# An antibody Fv against a TonB C-terminal domain-containing protein

A lone leucine, set beside a proline in an otherwise acidic loop, marked this site on a TonB C-terminal domain-containing protein from Verrucomicrobiae. Everything said here about structures and binding came from computational prediction, not measurement.

Target sequence: MDIPRFGRRGKFSDDEDDPLGAGDAAEPPVPTLKTQPIYPSALLKKSIGGKVLVTAVVNVSGQVVKATIKQSSGQNDLDKAAVQAVLKWKFKPGKKNGKPVQATCLIPYTFEVKKN

Starting Fv: VH: DVQLQESGPSLVKPSQTLSLTCSVTGDSITSGYWSWIRKFPGNRLEYMGYVRKDGSAYYNPSLKSRISITRDTSKNQYYLDLNSVTTEDTATYYCANLEGEYWGQGTLVTVSA VL: DIVLTQSPATLSVTPGNSVSLSCRASQSVWQQLHWYQQKSHESPRLLIKYAIFLESGIPSRFSGSGSGTDFTLSINSVETEDFGMYFCQQVWRRPFTFGGGTKLEIK

The two are predicted to dock like this:
Amino acid sequence: MDIPRFGRRGKFSDDEDDPLGAGDAAEPPVPTLKTQPIYPSALLKKSIGGKVLVTAVVNVSGQVVKATIKQSSGQNDLDKAAVQAVLKWKFKPGKKNGKPVQATCLIPYTFEVKKN
Amino acid sequence: DVQLQESGPSLVKPSQTLSLTCSVTGDSITSGYWSWIRKFPGNRLEYMGYVRKDGSAYYNPSLKSRISITRDTSKNQYYLDLNSVTTEDTATYYCANLEGEYWGQGTLVTVSA
Amino acid sequence: DIVLTQSPATLSVTPGNSVSLSCRASQSVWQQLHWYQQKSHESPRLLIKYAIFLESGIPSRFSGSGSGTDFTLSINSVETEDFGMYFCQQVWRRPFTFGGGTKLEIK
């Protein structure tokens, strides 16, 4: 199996599955606007919560251009609420060698009902 | 399941190069990011660097002039080379995936005259 | 580099009691913090990732909390197999750094 040497070792190759989410950025993206997810009312009434991990792809302008579930809460509606919120987040973009780069950011959410 | 195992010398003389091998089974090294981490006497852990899916490496700046991390995809192995060692490099060396899910057993390397 | 300070350095506990271990970062690491256990003569074992996610196979008596600079690992009803070293690691900015550890020992 022959793999071309040139072009397969570039630092700008597709790296959407970076396991830590920071990619090659020396400076990770930093959130500047965080939107809270809307707790689904049916799950809130039943006191059903969970933890969800969302992968956000942040472009060079600091906008979230893709949000996907990295680790599900086990509740589709909680996962959906988290993704919808993350899509509205804004960031200071990640940087490499002083230049903005597209990077991923892993965003954990906890849905819980606080008891008084 | 993924398993990692370090191999190499347990004793290295000052000024020499410390060379270690990590053998990976249960996954291809081209499918992940693979790290070297060391633990000094006294329980201080230091992250040394890692190799990416494309074969390029990140090095901790504290080691940048002395460290090299490379791989051989045909053997499913990756390597640590640490140049110009001193007694301060005496440590247990671990290979691990970047996420920290899988670790080798560790190998003690003593740097002594 | 981001410095992680773990406290206390040593924590003595009678099995069955609950404990909390602290990790404080010198600057915000958001929620990009992992917890490891290391028993004598063993490799580190990932317990908690991203401050709050329990790793598969880890007992539910372990939990994590915190964000920013202050993080806590909690162990409800400590069991004898829980004694050993505990390390936090930040995975926010390279180089990824570790705390100095907390030794959990039998009282």
């Amino acid at each position: 199996m022959d793999i071309p040497r040139f072009g397969r070792r570039g630092k700008f190759s597709d790296d959407e599955d970076d396991p830590l989410g920071a990619g090659d950025a020396a400076e990770p993206p930093v959130p500047t606007l965080k939107t809270q997810p809307i707790y689904p009312s049916a799950l809130l009434k039943k006191s059903i919560g969970g933890k969800v991990l969302v992968t956000a792809v942040v472009n060079v302008s600091g906008q979230v251009v893709k949000a996907t579930i990295k680790q599900s809460s086990g509740q589709n509606d909680l996962d959906k609420a988290a993704v919808q919120a993350v899509l509205k987040w804004k960031f200071k973009p990640g940087k490499k060698n002083g230049k903005p780069v597209q990077a991923t950011c892993l965003i954990p959410y906890t849905f819980e009902v606080k008891k008084n | 399941d993924v398993q990692l195992q370090e191999s190499g010398p347990s004793l290295v003389k000052p000024s020499q190069t410390l060379s270690l091998t990590c053998s990976v089974t249960g996954d291809s090294i081209t499918s992940g990011y693979w790290s070297w981490i060391r633990k000094f006497p006294g329980n201080r852990l230091e992250y040394m660097g890692y190799v990416r899916k494309d074969g390029s490496a990140y090095y901790n700046p504290s080691l940048k002039s002395r460290i090299s991390i490379t791989r051989d995809t045909s053997k499913n192995q990756y390597y640590l080379d640490l140049n110009s060692v001193t007694t301060e490099d005496t440590a247990t060396y671990y290979c691990a995936n970047l996420e920290g899910e899988y670790w080798g057993q560790g190998t003690l390397v003593t740097v002594s005259a | 580099d981001i410095v992680l300070t773990q406290s206390p350095a040593t924590l003595s506990v009678t099995p069955g009691n609950s404990v909390s271990l602290s990790c404080r970062a010198s600057q915000s690491v958001w929620q990009q913090l992992h917890w490891y256990q290391q028993k004598s003569h063993e490799s580190p074992r990932l317990l908690i990732k991203y401050a709050i996610f329990l790793e598969s196979g880890i007992p539910s008596r372990f939990s994590g909390s915190g964000s920013g600079t202050d993080f806590t690992l909690s162990i409800n009803s400590v069991e004898t197999e829980d004694f050993g070293m505990y390390f936090c690691q930040q995975v926010w900015r390279r180089p990824f750094t570790f705390g100095g550890g907390t030794k959990l020992e039998i009282k």

The prefixes H: and L: mark the binder's heavy and light chains, and unprefixed residues belong to the target. Numbering is sequential along each chain. The leucine was L20, and the starting Fv reached from there past P28 to the strands carrying K51, L53, L106 and P108. Each variant was compared with the baseline, the best design up to that point.

## Around the acidic loop

The first variant combined D to A at position H:54 with E to V at position H:99. The aspartate had grazed R8 and R9, and the glutamate had rested on P19. The pair ranked lower than the starting baseline. No reliable pose emerged, and neither swap could be singled out.

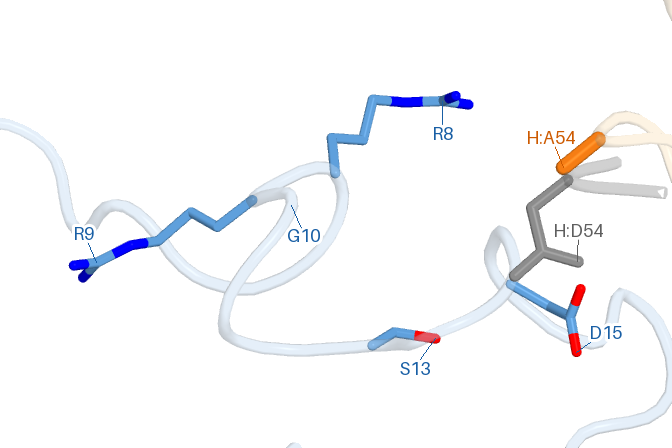
D to A at H:54 near R8, R9 and D15, with the old side chain gray, the new one orange and target residues blue. The close-ups each come from a single predicted structure, whose polar contacts are dashed; only those that persist from model to model count as bonds in the text.

Next came V to E at position L:91, where valine had lain against L20. This variant ranked lower. Its placement was uncertain, plausibly because a carboxylate is costly to bury against leucine in an acidic loop.

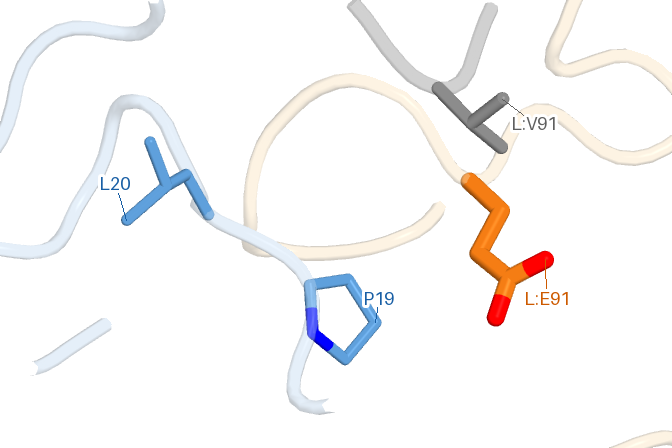
V to E at L:91 beside P19 and L20.

L to I at position H:98 was paired with Y to E at position L:50. The leucine had covered P19 and L20, while the tyrosine had hydrogen-bonded to the P19 backbone and leaned on L53 and L106. The result ranked lower, without a dependable pose. Charge on that nonpolar patch may have hurt, as may the altered branching at H:98.

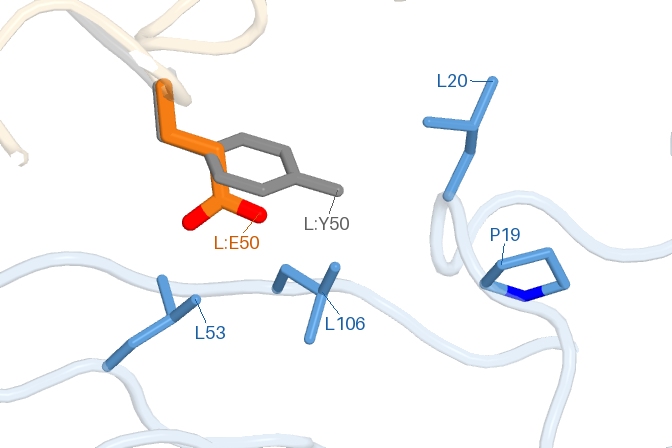
Y to E at L:50, overlaid on the baseline pose, with P19, L20, L53 and L106.

## The strands and the proline-rich stretch

D to S at position H:54 accompanied F to I at position L:53. The aspartate had only skimmed R8 and R9, whereas the phenylalanine had spread over K51, V52, L53, Q71 and P108. Together they ranked higher, and both entered the baseline. The pose shifted, with serine brushing F12 and D17 and isoleucine keeping K51 and P108. L:W30 gained C105 and I107, and L:K49 hydrogen-bonded to Q71. A smaller side chain may have let the light chain settle differently, though the credit could not be divided.

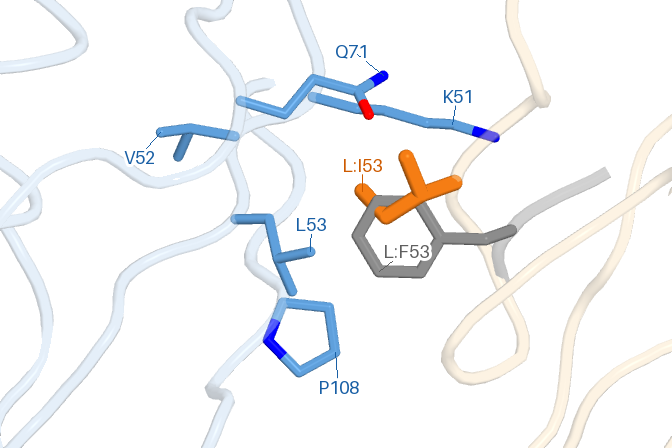
F to I at L:53 with K51, V52, L53, Q71 and P108.

R to L at position L:93 replaced an arginine that had lain on P28. It ranked higher and was kept. Leucine held P28 as the pose moved again, and L:W30 traded W89, C105 and I107 for V30. Leucine's shape perhaps suited the proline ring without bringing along an unpaired charge.

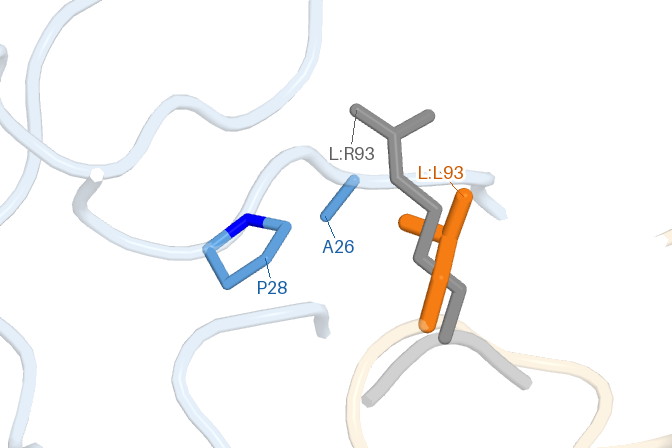
R to L at L:93 near A26 and P28.

Back on the heavy chain, K to D at position H:53 changed a lysine just within reach of D15 and D17. The variant ranked far lower. It could not be placed with confidence, and repulsion from those aspartates was a likely cause.

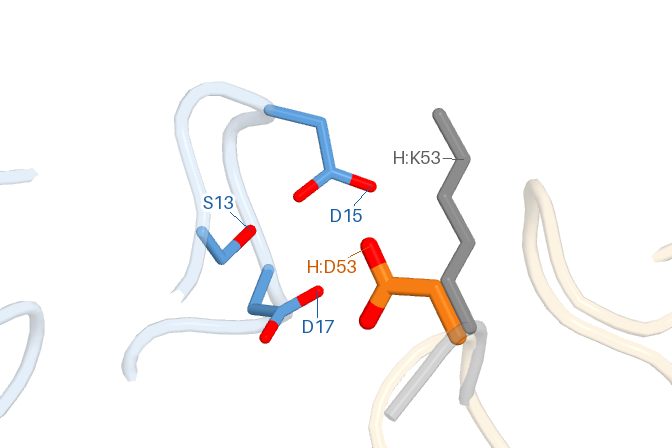
K to D at H:53, overlaid on the baseline pose, with S13, D15 and D17.

Q to L at position L:31 came with W to F at position L:92. Glutamine had touched P108, and tryptophan had covered P28 and V30. This combination ranked far lower. Both new residues kept those partners, while L:I52 lost Y109, L:L93 lost P28, and L:W30 exchanged V30 for W89 and C105. These changes did not readily explain so large a drop.

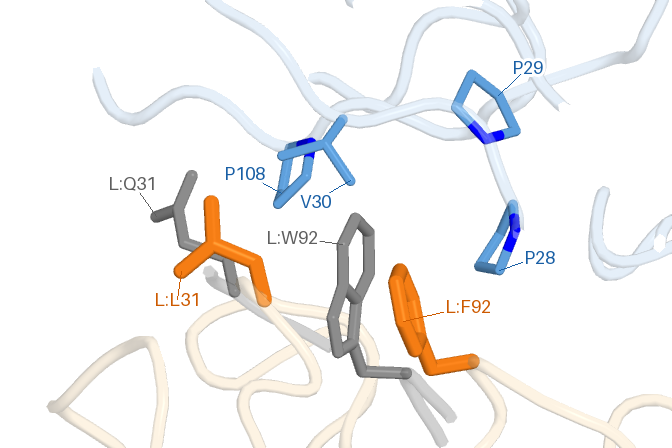
W to F at L:92 and Q to L at L:31 with P28, P29, V30 and P108.

With L to I at position L:93, where leucine had met P28, the design ranked lower. Isoleucine still reached P28, and L:W30 moved from V30 to W89. Nonpolar character alone was apparently insufficient, and branching close to the backbone may have fitted this loop less well.

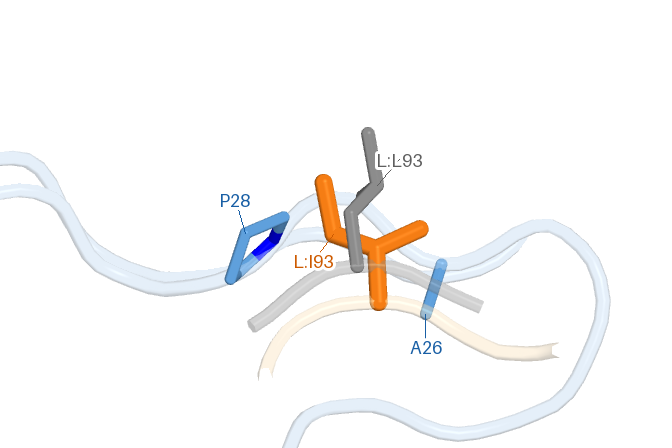
L to I at L:93 near A26 and P28.

W to F at position L:92 was then tried alone, again replacing the ring over P28 and V30. It ranked higher and joined the baseline. Phenylalanine retained both partners. L:W30 left V30 for W89, C105 and I107, and L:L93 came off P28. The smaller ring may have eased crowding, and the result implicated leucine at L:31 in the earlier drop.

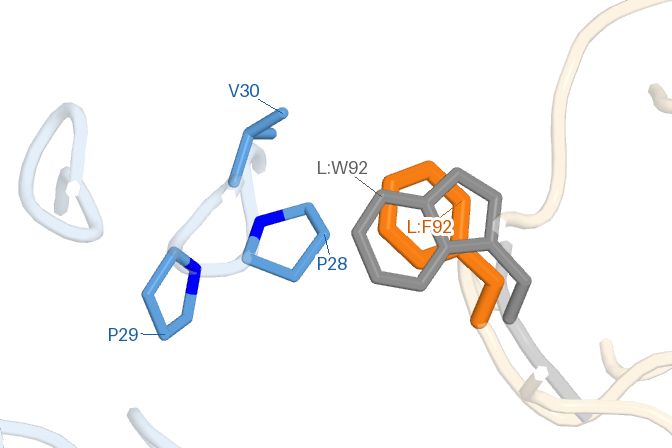
W to F at L:92 with P28, P29 and V30.

## The L53 patch and CDR-H2

Y to E at position L:50 returned, alongside R to L at position L:94. By then tyrosine sat on L53, L106 and P108, and arginine hydrogen-bonded to the G23 backbone. The variant ranked far lower. No trustworthy pose was found. Leucine could not supply that hydrogen bond, and glutamate probably mismatched the nonpolar patch.

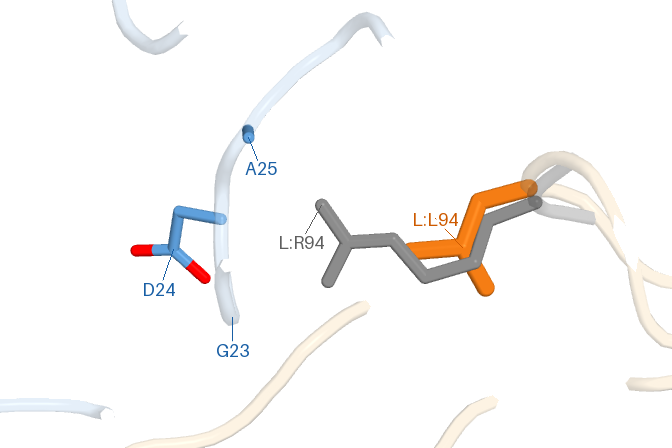
R to L at L:94, overlaid on the baseline pose, with G23, D24 and A25.

Another variant joined A to P at position H:57 with Y to L at position L:50. Alanine had no lasting target contact, and tyrosine had covered L53, L106 and P108. These swaps ranked far lower. Leucine kept the same partners, proline found none, and H:R52 gained a salt bridge to D15. The contacts left the fall unexplained, although losing the flat ring or distorting CDR-H2 could have mattered.

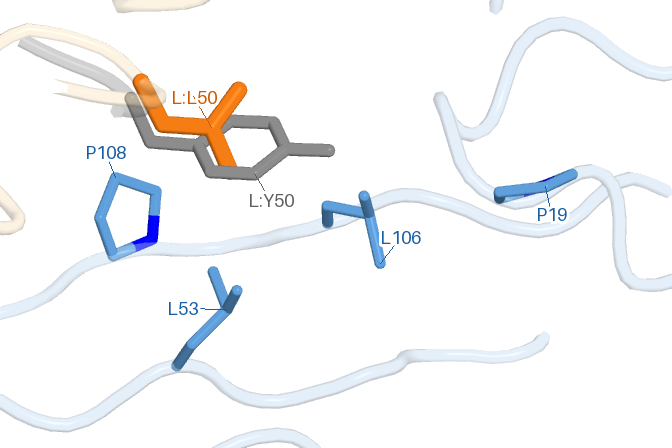
Y to L at L:50 with P19, L53, L106 and P108.

The same sites then received A to T at position H:57, clear of the target, and Y to F at position L:50, over L53, L106 and P108. This pair ranked higher and became the baseline. Phenylalanine preserved that packing and threonine made no steady contact. H:E99 gained P19, L:V91 gained L20, and L:R94 settled against G23. The tyrosine hydroxyl, which had already lost its bond to P19, seemed dispensable, but neither swap was tested alone.

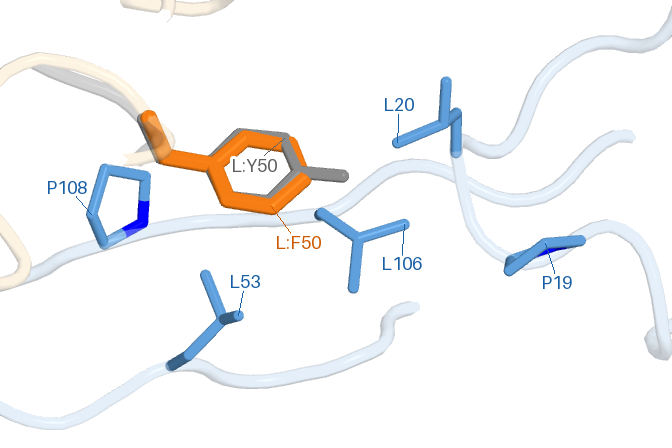
Y to F at L:50 with P19, L20, L53, L106 and P108.

S to G at position H:56 altered a residue with no consistent target partner. The design ranked lower. Glycine also stayed clear, yet L:F92 lost V30, and L:R94 lost both its D18 salt bridge and its packing on G23. Added loop flexibility might have unsettled the interface indirectly.

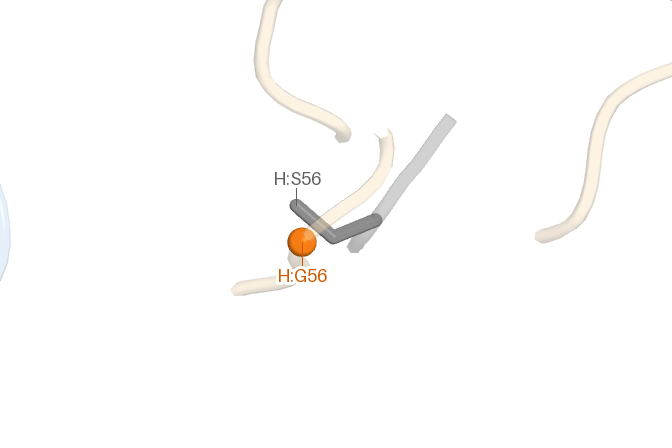
S to G at H:56, with no target residue close enough to draw.

## The rim and the P19–L20 contact

W to F at position L:30 shrank a ring that had spanned P31, W89, C105 and I107. It ranked about level with the baseline and was not adopted. Phenylalanine touched only P31, L:F92 lost V30, and L:R94 eased off G23. The tryptophan's wider reach seemed to add little.

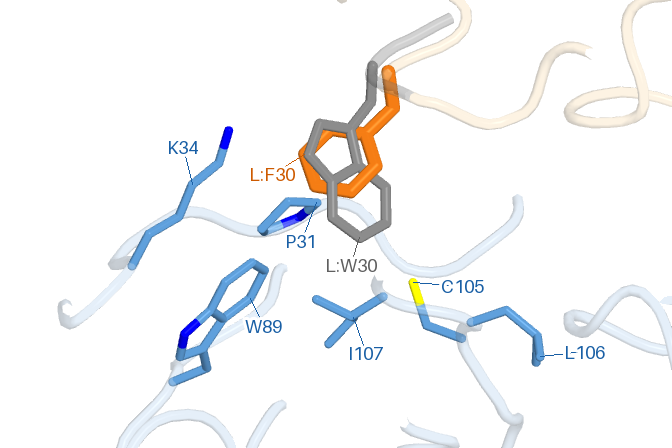
W to F at L:30 with P31, K34, W89, C105 and I107.

K to L at position H:53 went with Y to P at position H:58. Lysine had grazed D17, and tyrosine had grazed D24. The variant ranked lower. Leucine skimmed F12 and D15, proline had no stable partner, and L:F92 lost V30. Removing positive charge near the acidic loop may have cost something, as may constraining the backbone.

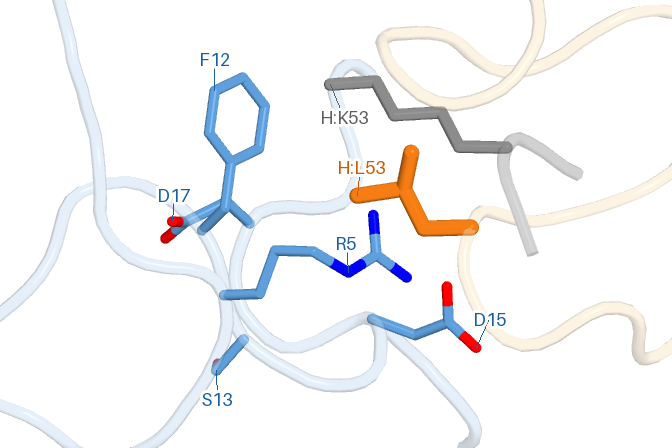
K to L at H:53 near F12, D15 and D17.

K to I at position L:49, in the framework, was combined with I to L at position L:53. Lysine had hydrogen-bonded to Q71, and isoleucine had rested on K51 and P108. Together they ranked lower. The new isoleucine merely brushed L53 and Q71, while leucine added L53 to the existing contacts. That extra packing perhaps failed to repay the lost hydrogen bond.

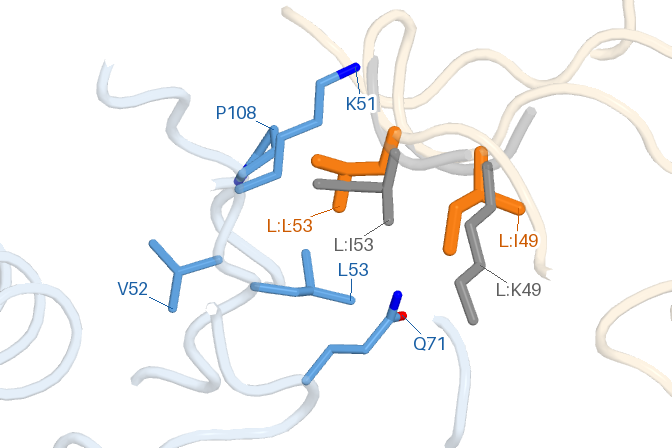
I to L at L:53 and K to I at L:49 with K51, L53, Q71 and P108.

L to F at position H:98 was made with Q to E at position L:31. Leucine had covered P19 and L20, and glutamine had touched P108. The design ranked lower. Glutamate kept P108 and formed a salt bridge with K34, but the pose shifted and phenylalanine only grazed A22. H:Y33 and H:E99 both lost P19, suggesting that the bulkier ring had displaced the target loop.

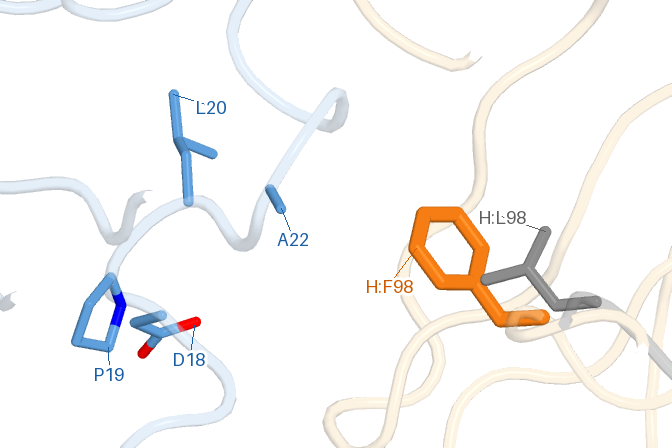
L to F at H:98 with D18, P19, L20 and A22.

## What this target wanted

The best design was the baseline carrying H:S54, H:T57, L:F50, L:I53, L:F92 and L:L93. It ranked far higher than the start, with a confidently predicted interface.

Final Fv: VH: DVQLQESGPSLVKPSQTLSLTCSVTGDSITSGYWSWIRKFPGNRLEYMGYVRKSGSTYYNPSLKSRISITRDTSKNQYYLDLNSVTTEDTATYYCANLEGEYWGQGTLVTVSA VL: DIVLTQSPATLSVTPGNSVSLSCRASQSVWQQLHWYQQKSHESPRLLIKFAIILESGIPSRFSGSGSGTDFTLSINSVETEDFGMYFCQQVFLRPFTFGGGTKLEIK

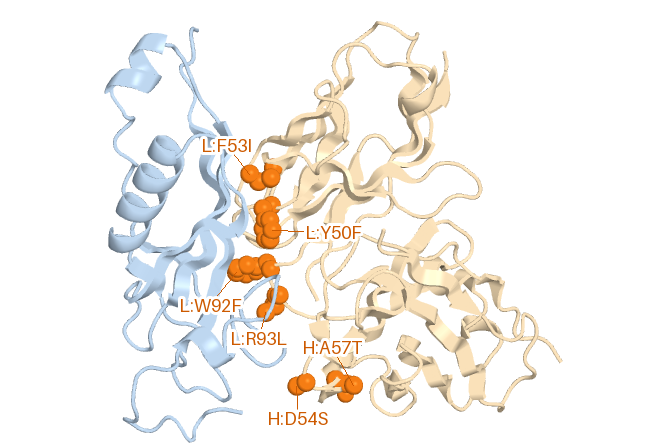
The final complex, with the target pale blue, the binder pale orange and side chains that differ from the start as orange spheres.

The predictions favored a close, largely nonpolar fit around P19 and L20, supplied by H:L98, L:V91 and L:F96, with H:Y33 and H:E99 against the proline. They favored phenylalanine at L:92 over P28 and V30, and leucine over arginine or isoleucine at L:93. On the strands, the preferred combination had an aromatic ring at L:50 over L53, L106 and P108, with isoleucine at L:53. Either tryptophan or phenylalanine served at L:30.

Polar groups completed the modelled interface. H:R52 paired with D24, L:R94 with D18 and the G23 backbone, and L:K49 with Q71, while L:Q32 and the L:I52 backbone bonded to the main chain of L106 and K51.

The predictions disfavored acidic residues at L:91 and H:53, glycine at H:56 and, by inference, leucine at L:31. Paired swaps argued more tentatively against glutamate or leucine at L:50, reshaping H:98, prolines in CDR-H2, and giving up L:K49 or L:R94.